The site on the N-acyltransferase YncA, from Actinomycetota, poses a problem of mixed chemistry. It is built from loops and parts of helices and strands, with hydrophobic side chains scattered among polar ones and exposed backbone. A minibinder has to cover the greasy patches without burying polar groups that then lack a partner.

Target sequence: MSSRSAPRGIDIRNLIPQDSEQLRQIYNHAVLSSTATLDLVPRTHADQERWLEQHLGIYPALVAVAKDQPIGYASISPFRPRAGYNSTVEDSVYIDPNYQGQGVGRLLLEHLIVTATSLGFHSCIAHIVADHKASLQLHVGCDFRLVGVEREIGRKFGRWIDMAILQRQLR

Starting binder: RPLTAAEERELLVRRLEELAKGNPELEAAVRVAKEKSPNLSAAQAKGFTRTVDQMNGDAESQLQMLQIQARAIDRIN

Backbone model:
Amino acid sequence: MSSRSAPRGIDIRNLIPQDSEQLRQIYNHAVLSSTATLDLVPRTHADQERWLEQHLGIYPALVAVAKDQPIGYASISPFRPRAGYNSTVEDSVYIDPNYQGQGVGRLLLEHLIVTATSLGFHSCIAHIVADHKASLQLHVGCDFRLVGVEREIGRKFGRWIDMAILQRQLR
Amino acid sequence: RPLTAAEERELLVRRLEELAKGNPELEAAVRVAKEKSPNLSAAQAKGFTRTVDQMNGDAESQLQMLQIQARAIDRIN
């Protein structure tokens, strides 16, 4: 069992619609400034509205809050559209750069795993750019195991990008 | 004109009942989801309706997803 304590002054709660614009800003910073996502174009307000609607049902999102402001989030999404995959979800975690390296991602992911498990999902998949060491360490620390690496599957910032696939059984 | 929260909850219940019609196991799962629905906001009810409208697969898969839906609704309450 991990002995790491929760970050000071950070609370985890369910997504509410009022969070949507701040989450859009956190995500779009990742789009423009990193390979944490292979989206190449920032989300519009309409894109984010669709994202919000997808996460107010059986695929929840959790928000990390500091001083009443969202500073990070984690969500589950359908893994693939065919019905045989319906018990499998994919996780995403995004943290405001000013709050990275403080254990927020682990707090979010731990809560997300408990939530997905309690809902009755069977397996969780993470797709992580292979050189994103912090996210790989976060997921391995939450008992995800490496399934494999897809070489040069993406392209961003003029370079080819490898993607690691990690999996955690939820039972 | 946007639906009220009560109208969105009624729509969700109607879609759940239509999905389960004629299948006793699905009807039982829907009763659980209906019992938990009264406290949903309009936005939450709309999100759960979207999930119901997108359900696919065979009867076993639909039962599993309805059970997940009931747990998700209960978690909100």
């Amino acid at each position: 069992m991990s002995s790491r304590s929760a970050p000071r002054g950070i609370d985890i709660r369910n997504l509410i619609p009022q969070d949507s614009e701040q989450l859009r800003q956190i995500y779009n910073h990742a789009v423009l400034s990193s390979t944490a996502t292979l989206d190449l174009v920032p989300r519009t307000h309409a894109d984010q509205e669709r994202w919000l609607e997808q996460h107010l049902g059986i695929y929840p999102a959790l928000v990390a809050v500091a001083k009443d402001q969202p500073i990070g989030y984690a969500s589950i999404s359908p893994f693939r559209p065919r019905a045989g995959y319906n018990s499998t979800v994919e996780d995403s975690v995004y943290i405001d750069p000013n709050y990275q390296g403080q254990g927020v991602g682990r707090l979010l992911l731990e809560h997300l795993i408990v939530t997905a498990t309690s809902l009755g999902f069977h397996s969780c998949i993470a797709h992580i750019v292979a050189d994103h060491k912090a996210s790989l360490q976060l997921h391995v620390g939450c008992d995800f195991r490496l399934v494999g690496v897809e070489r040069e599957i993406g392209r961003k910032f003029g370079r080819w990008i490898d993607m690691a696939i990690l999996q955690r059984q939820l039972r | 004109r946007p639906l009220t929260a009560a109208e969105e909850r009624e729509l969700l219940v109607r879609r759940l009942e239509e999905l389960a019609k004629g299948n006793p196991e699905l009807e039982a799962a829907v009763r659980v989801a209906k019992e938990k629905s009264p406290n949903l906001s309009a936005a939450q009810a709309k999100g759960f309706t979207r999930t119901v409208d997108q359900m696919n697969g065979d009867a076993e898969s639909q039962l599993q997803m309805l059970q997940i839906q009931a747990r998700a609704i209960d978690r909100i309450n």

The binder starts with helices 3 and 4 against the target loop around I58. Helix 4 also reaches target L119 to F121, and the loop between the helices meets target N86. Every structure and outcome here reflects a prediction model's reading of the interface, not an experiment.

## Mutant 1: F48W

F48W is predicted to bind far worse. F48, on binder helix 3, lies against target G57 and I58, whereas the mutant cannot be placed reliably. The larger indole may not fit so close to the target backbone.

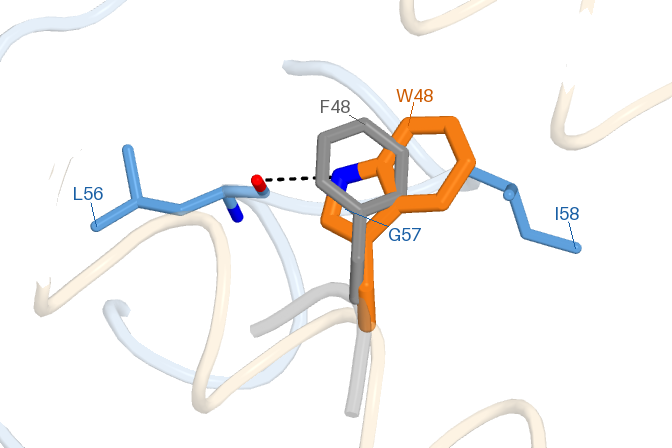
F48W beside target L56, G57 and I58, with the old side chain gray, the new one orange and the target blue. Dashes in these pictures mark polar contacts in a single prediction; the text follows the consensus of the predictions, so the two can differ.

## Mutant 2: F48W+R71W

With F48W+R71W, the modelled interface deteriorates sharply. R71, on binder helix 4, rests on target L119 and hydrogen-bonds to its backbone. No dependable pose remains, but F48W alone does that, so the cost of R71W is unknown.

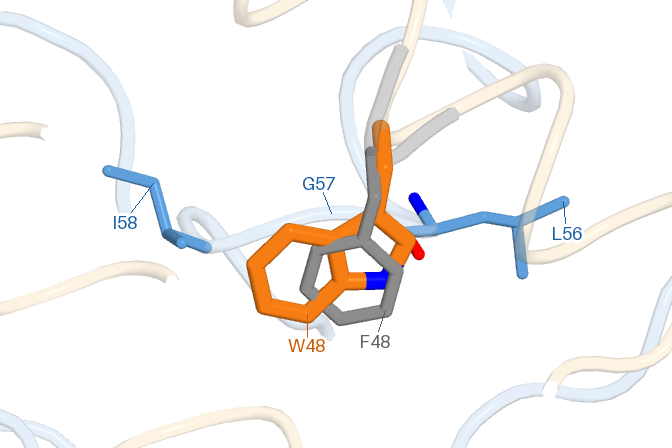
F48W in the double mutant, with target L56, G57 and I58.

## Mutant 3: M65S

M65S is predicted to bind worse. The methionine on helix 4 packs against target N86, and without it the docking is uncertain. Serine is probably too short to cover that surface.

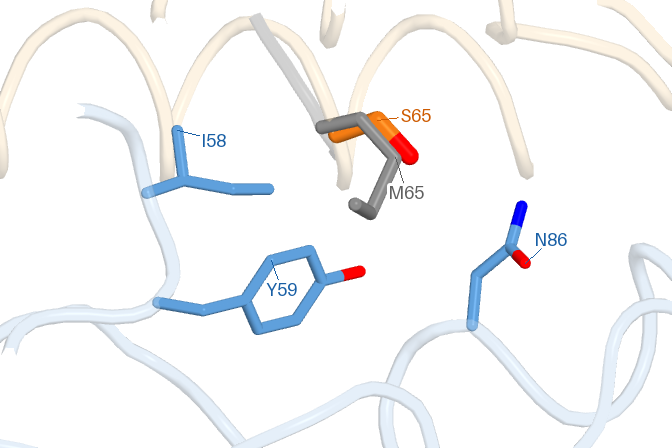
M65S with target I58, Y59 and N86.

## Mutant 4: I68R

I68R makes predicted binding much worse. This helix 4 isoleucine nestles among target I58, L119, G120 and F121. The mutant has no settled pose, plausibly because arginine brings a long, charged side chain into a hydrophobic patch.

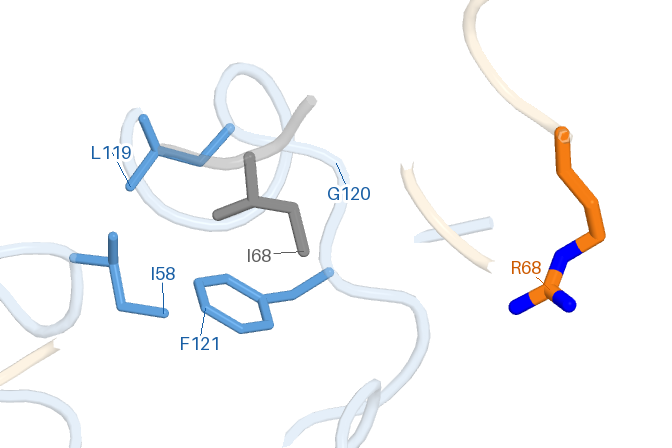
I68R overlaid on the earlier pose, with target I58, L119, G120 and F121.

## Mutant 5: T51D+M65E

The modelled interface deteriorates badly with T51D+M65E. Binder T51 on helix 3 touches target I58, and binder M65 covers target N86. With two carboxylates in their place the complex is poorly defined, and their effects cannot be separated.

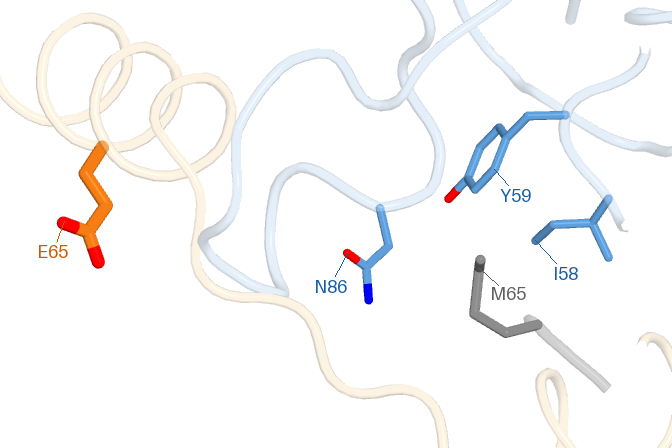
M65E overlaid on the earlier pose, with target I58, Y59 and N86.

## Mutant 6: G47Y+R71S

G47Y+R71S is predicted to bind far worse. Binder G47 on helix 3 grazes target E53, L56 and G57, so tyrosine may crowd them. Serine probably cannot reach target L119 as the arginine does. Either could explain why no reliable pose emerges.

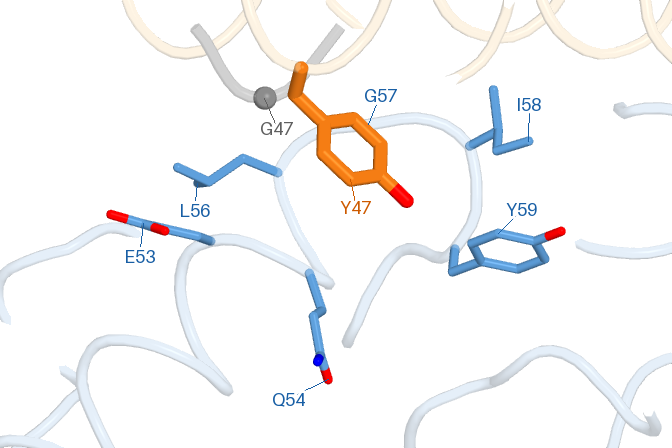
G47Y with target E53, Q54 and L56 to Y59.

## Mutant 7: N56Y+R71Q

Predicted binding is worse for N56Y+R71Q. N56, in the binder's loop, touches target A83 and hydrogen-bonds to target N86 and the P81 backbone. Tyrosine is unlikely to reproduce that compact network, but R71Q may also cost the bond to target L119, and the mutant's placement is too uncertain to tell.

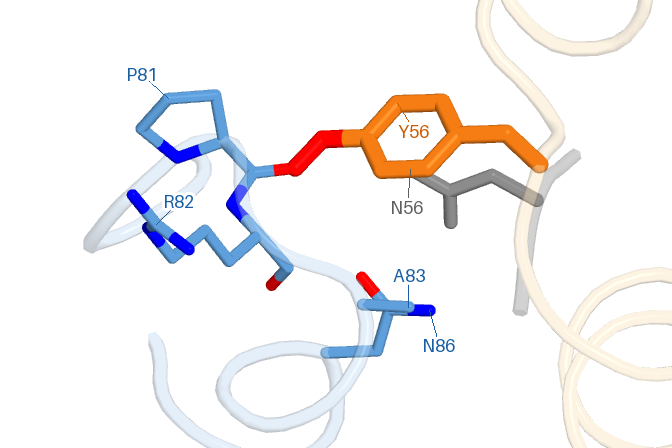
N56Y with target P81, R82, A83 and N86.

## Mutant 8: Q64M

Q64M leaves predicted binding about the same and is not kept. On helix 4, a hydrogen bond to target S87 gives way to packing against target N86 and S87, apparently an even trade.

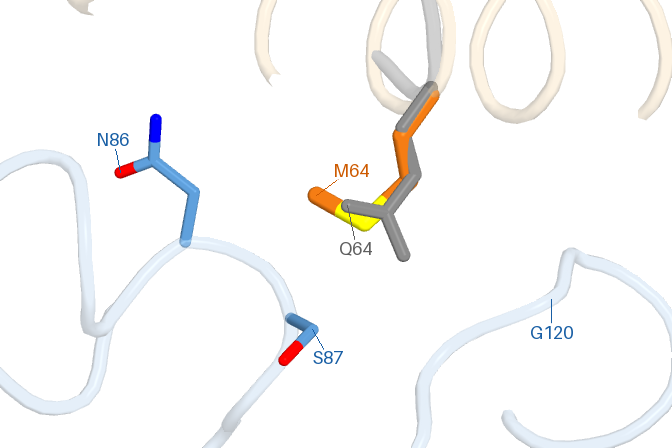
Q64M with target N86, S87 and G120.

## Mutant 9: I68D+R75T

With I68D+R75T, the modelled interface deteriorates severely. Aspartate puts charge where binder I68 meets the hydrophobic patch. Further along helix 4, threonine replaces an arginine that hydrogen-bonds to target N14 and leans on target T115. No clear pose survives. Given I68R, the charge is a likely cause, though it is not isolated.

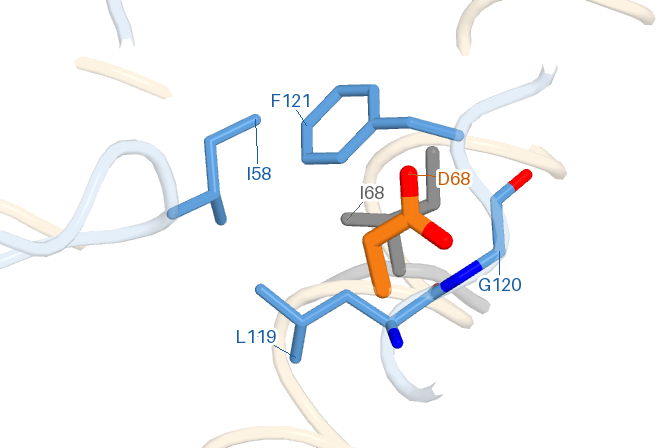
I68D overlaid on the earlier pose, with target I58, L119, G120 and F121.

## Mutant 10: F48L

F48L is predicted to bind much worse. Without the ring over target G57 and I58, the docking becomes unreliable. Since leucine and tryptophan both fall short, the loop seems to need a flat face of phenylalanine's size.

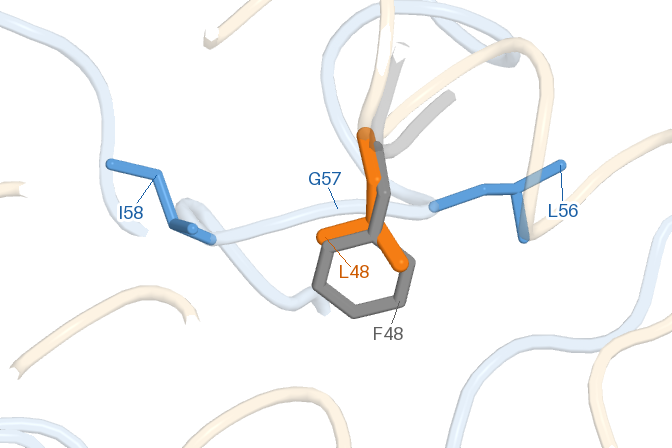
F48L with target L56, G57 and I58.

## Mutant 11: Q44N

Q44N is predicted to bind far better and becomes the working design. The glutamine on helix 3 only brushes target L56, while asparagine hydrogen-bonds to its backbone. Binder R50 also gains packing against target E53. One methylene fewer probably sets the amide at a better distance, with less flexibility to lose.

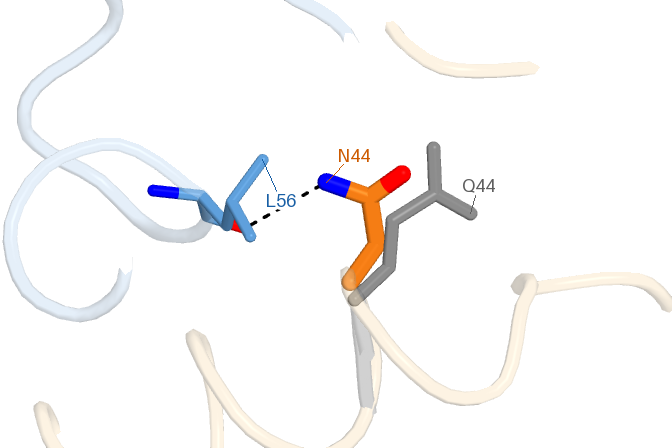
Q44N with target L56.

## Mutant 12: Q54Y+S61H

Adding Q54Y+S61H makes the modelled interface deteriorate greatly. Binder Q54 on helix 3 hardly meets the target's own Q54, while binder S61 on helix 4 hydrogen-bonds to target N86. The mutant has no trustworthy pose. Either ring might crowd the interface, and histidine may break the serine's bond.

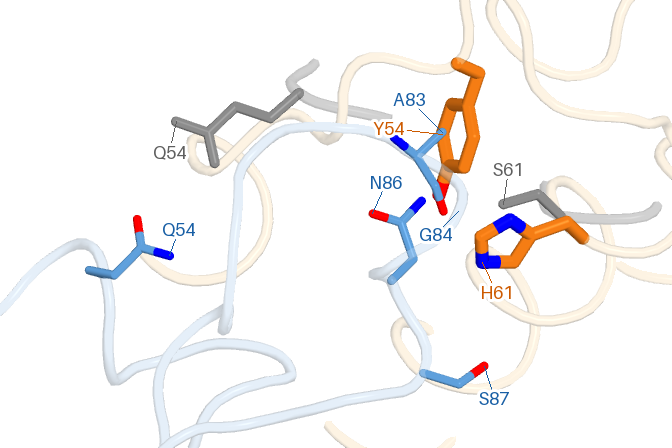
Q54Y+S61H overlaid on the earlier pose, with target Q54, A83, G84, N86 and S87.

## Mutant 13: K46L+Q54D

K46L+Q54D is predicted to bind far worse. In the working design, K46 on helix 3 forms a salt bridge with target E53. The mutant's placement is doubtful. Both mutations make the helix more negative near that glutamate, which may be unfavorable, but neither is tested alone.

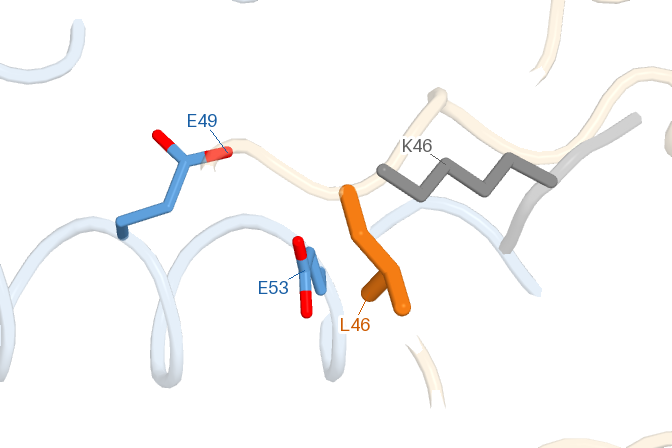
K46L overlaid on the earlier pose, with target E49 and E53.

## Mutant 14: T51D

With T51D the modelled interface improves, and the mutation joins Q44N in the working design. Threonine only packs against target I58. Aspartate keeps that contact, hydrogen-bonds to the I58 backbone and reaches target Y59, while binder I76 picks up target N14. A carboxylate is a good partner for a backbone NH, which may explain the gain. Suspicion for mutant 5 now falls on M65E, although that mutant also lacks Q44N.

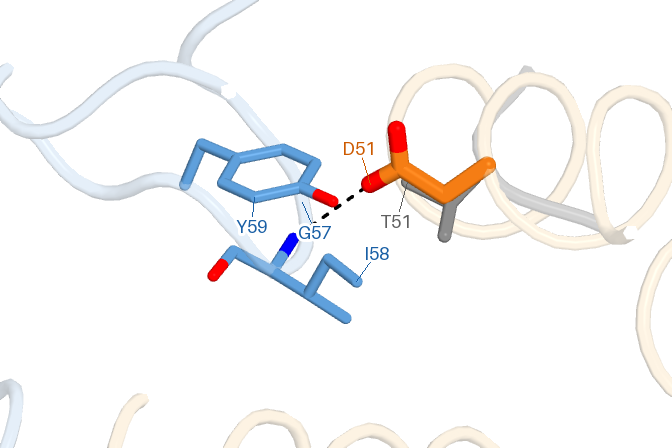
T51D with target G57, I58 and Y59.

## Mutant 15: Q64M

On this background, Q64M again leaves the modelled interface essentially level. It makes the same exchange of a hydrogen bond to target S87 for packing against target N86 and S87, and the glutamine stays.

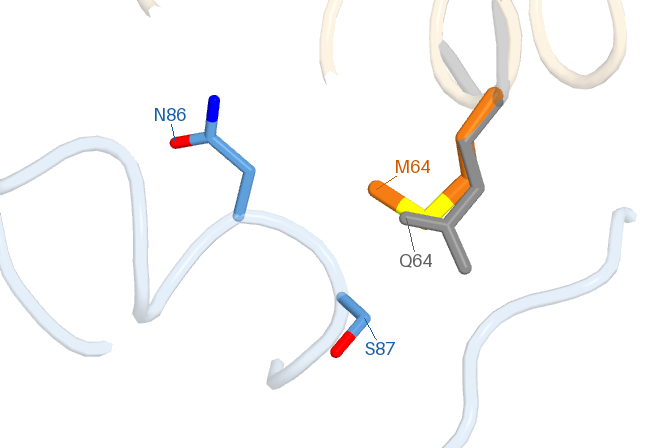
Q64M with target N86 and S87.

## Mutant 16: K46R+Q69M

K46R+Q69M is predicted to bind better, and both mutations are carried forward. Binder position 46 now has no stable target contact as either lysine or arginine. On helix 4, methionine lies against target I58 as glutamine does, and may suit that nonpolar neighbor better. However, binder I68 loses target I58 and binder I76 loses target N14. The contacts do not clearly explain the gain, and neither mutation can claim it alone.

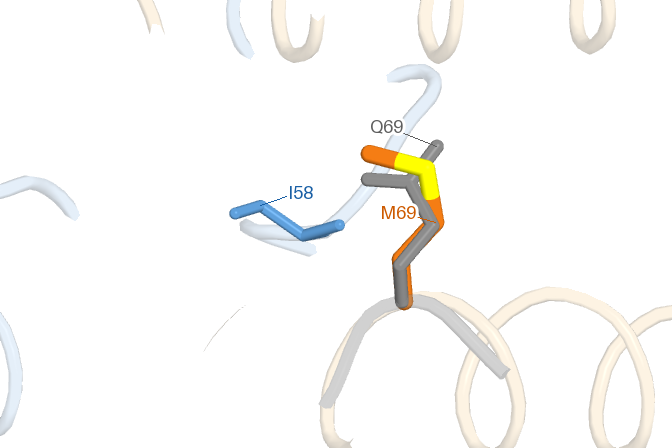
Q69M with target I58.

## Mutant 17: G47F

G47F makes predicted binding far worse and is dropped. Where glycine only skims the target, phenylalanine packs against target E53 and L56, so the contacts alone do not explain the loss. As with G47Y, the ring may keep helix 3 from seating closely.

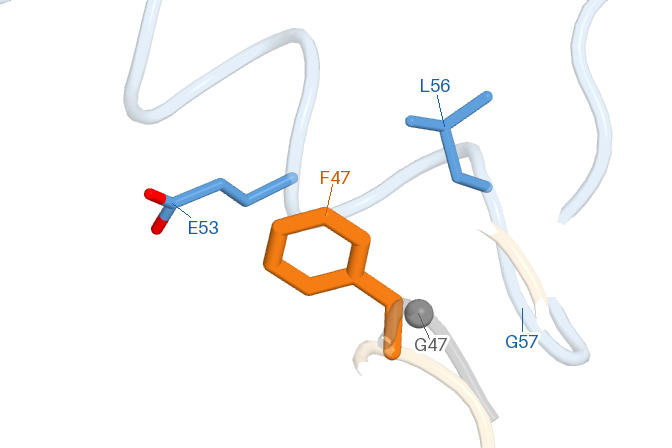
G47F with target E53, L56 and G57.

## What the target asks of a binder

The best design is Q44N+K46R+T51D+Q69M. It has a confidently modelled interface and is predicted to bind far better than the start.

Final binder: RPLTAAEERELLVRRLEELAKGNPELEAAVRVAKEKSPNLSAANARGFTRDVDQMNGDAESQLQMLQIMARAIDRIN

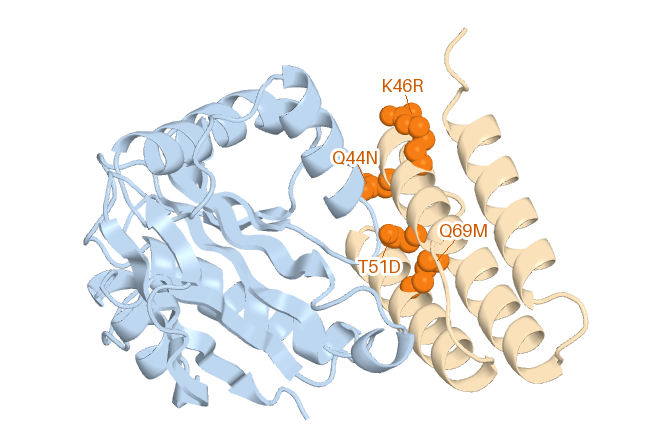
The final complex, with the target pale blue, the binder pale orange and the mutated side chains as orange spheres.

The predictions favor a binder that both covers the target loop at L56 to I58 and pairs with its backbone. Binder F48, M69 and A72 supply nonpolar cover for target I58, while the short polar side chains of binder N44 and D51 supply the hydrogen bonds. On helix 4, the favored arrangement is a hydrophobic I68 against target L119 to F121, with the long arginines at 71 and 75 bonding to the target's L119 backbone and N14. Target N86 is held by the binder's small polar N56 and S61 and the long nonpolar M65. Binder position 64 accepts either glutamine or methionine.

The predictions disfavor aromatic bulk at binder position 47, leucine or tryptophan at 48, charge at 68 and serine at 65. Less certainly, because the evidence comes from double mutants, they also argue against rings at binder positions 56 and 61, replacing the two helix 4 arginines, and adding negative charge near target E53.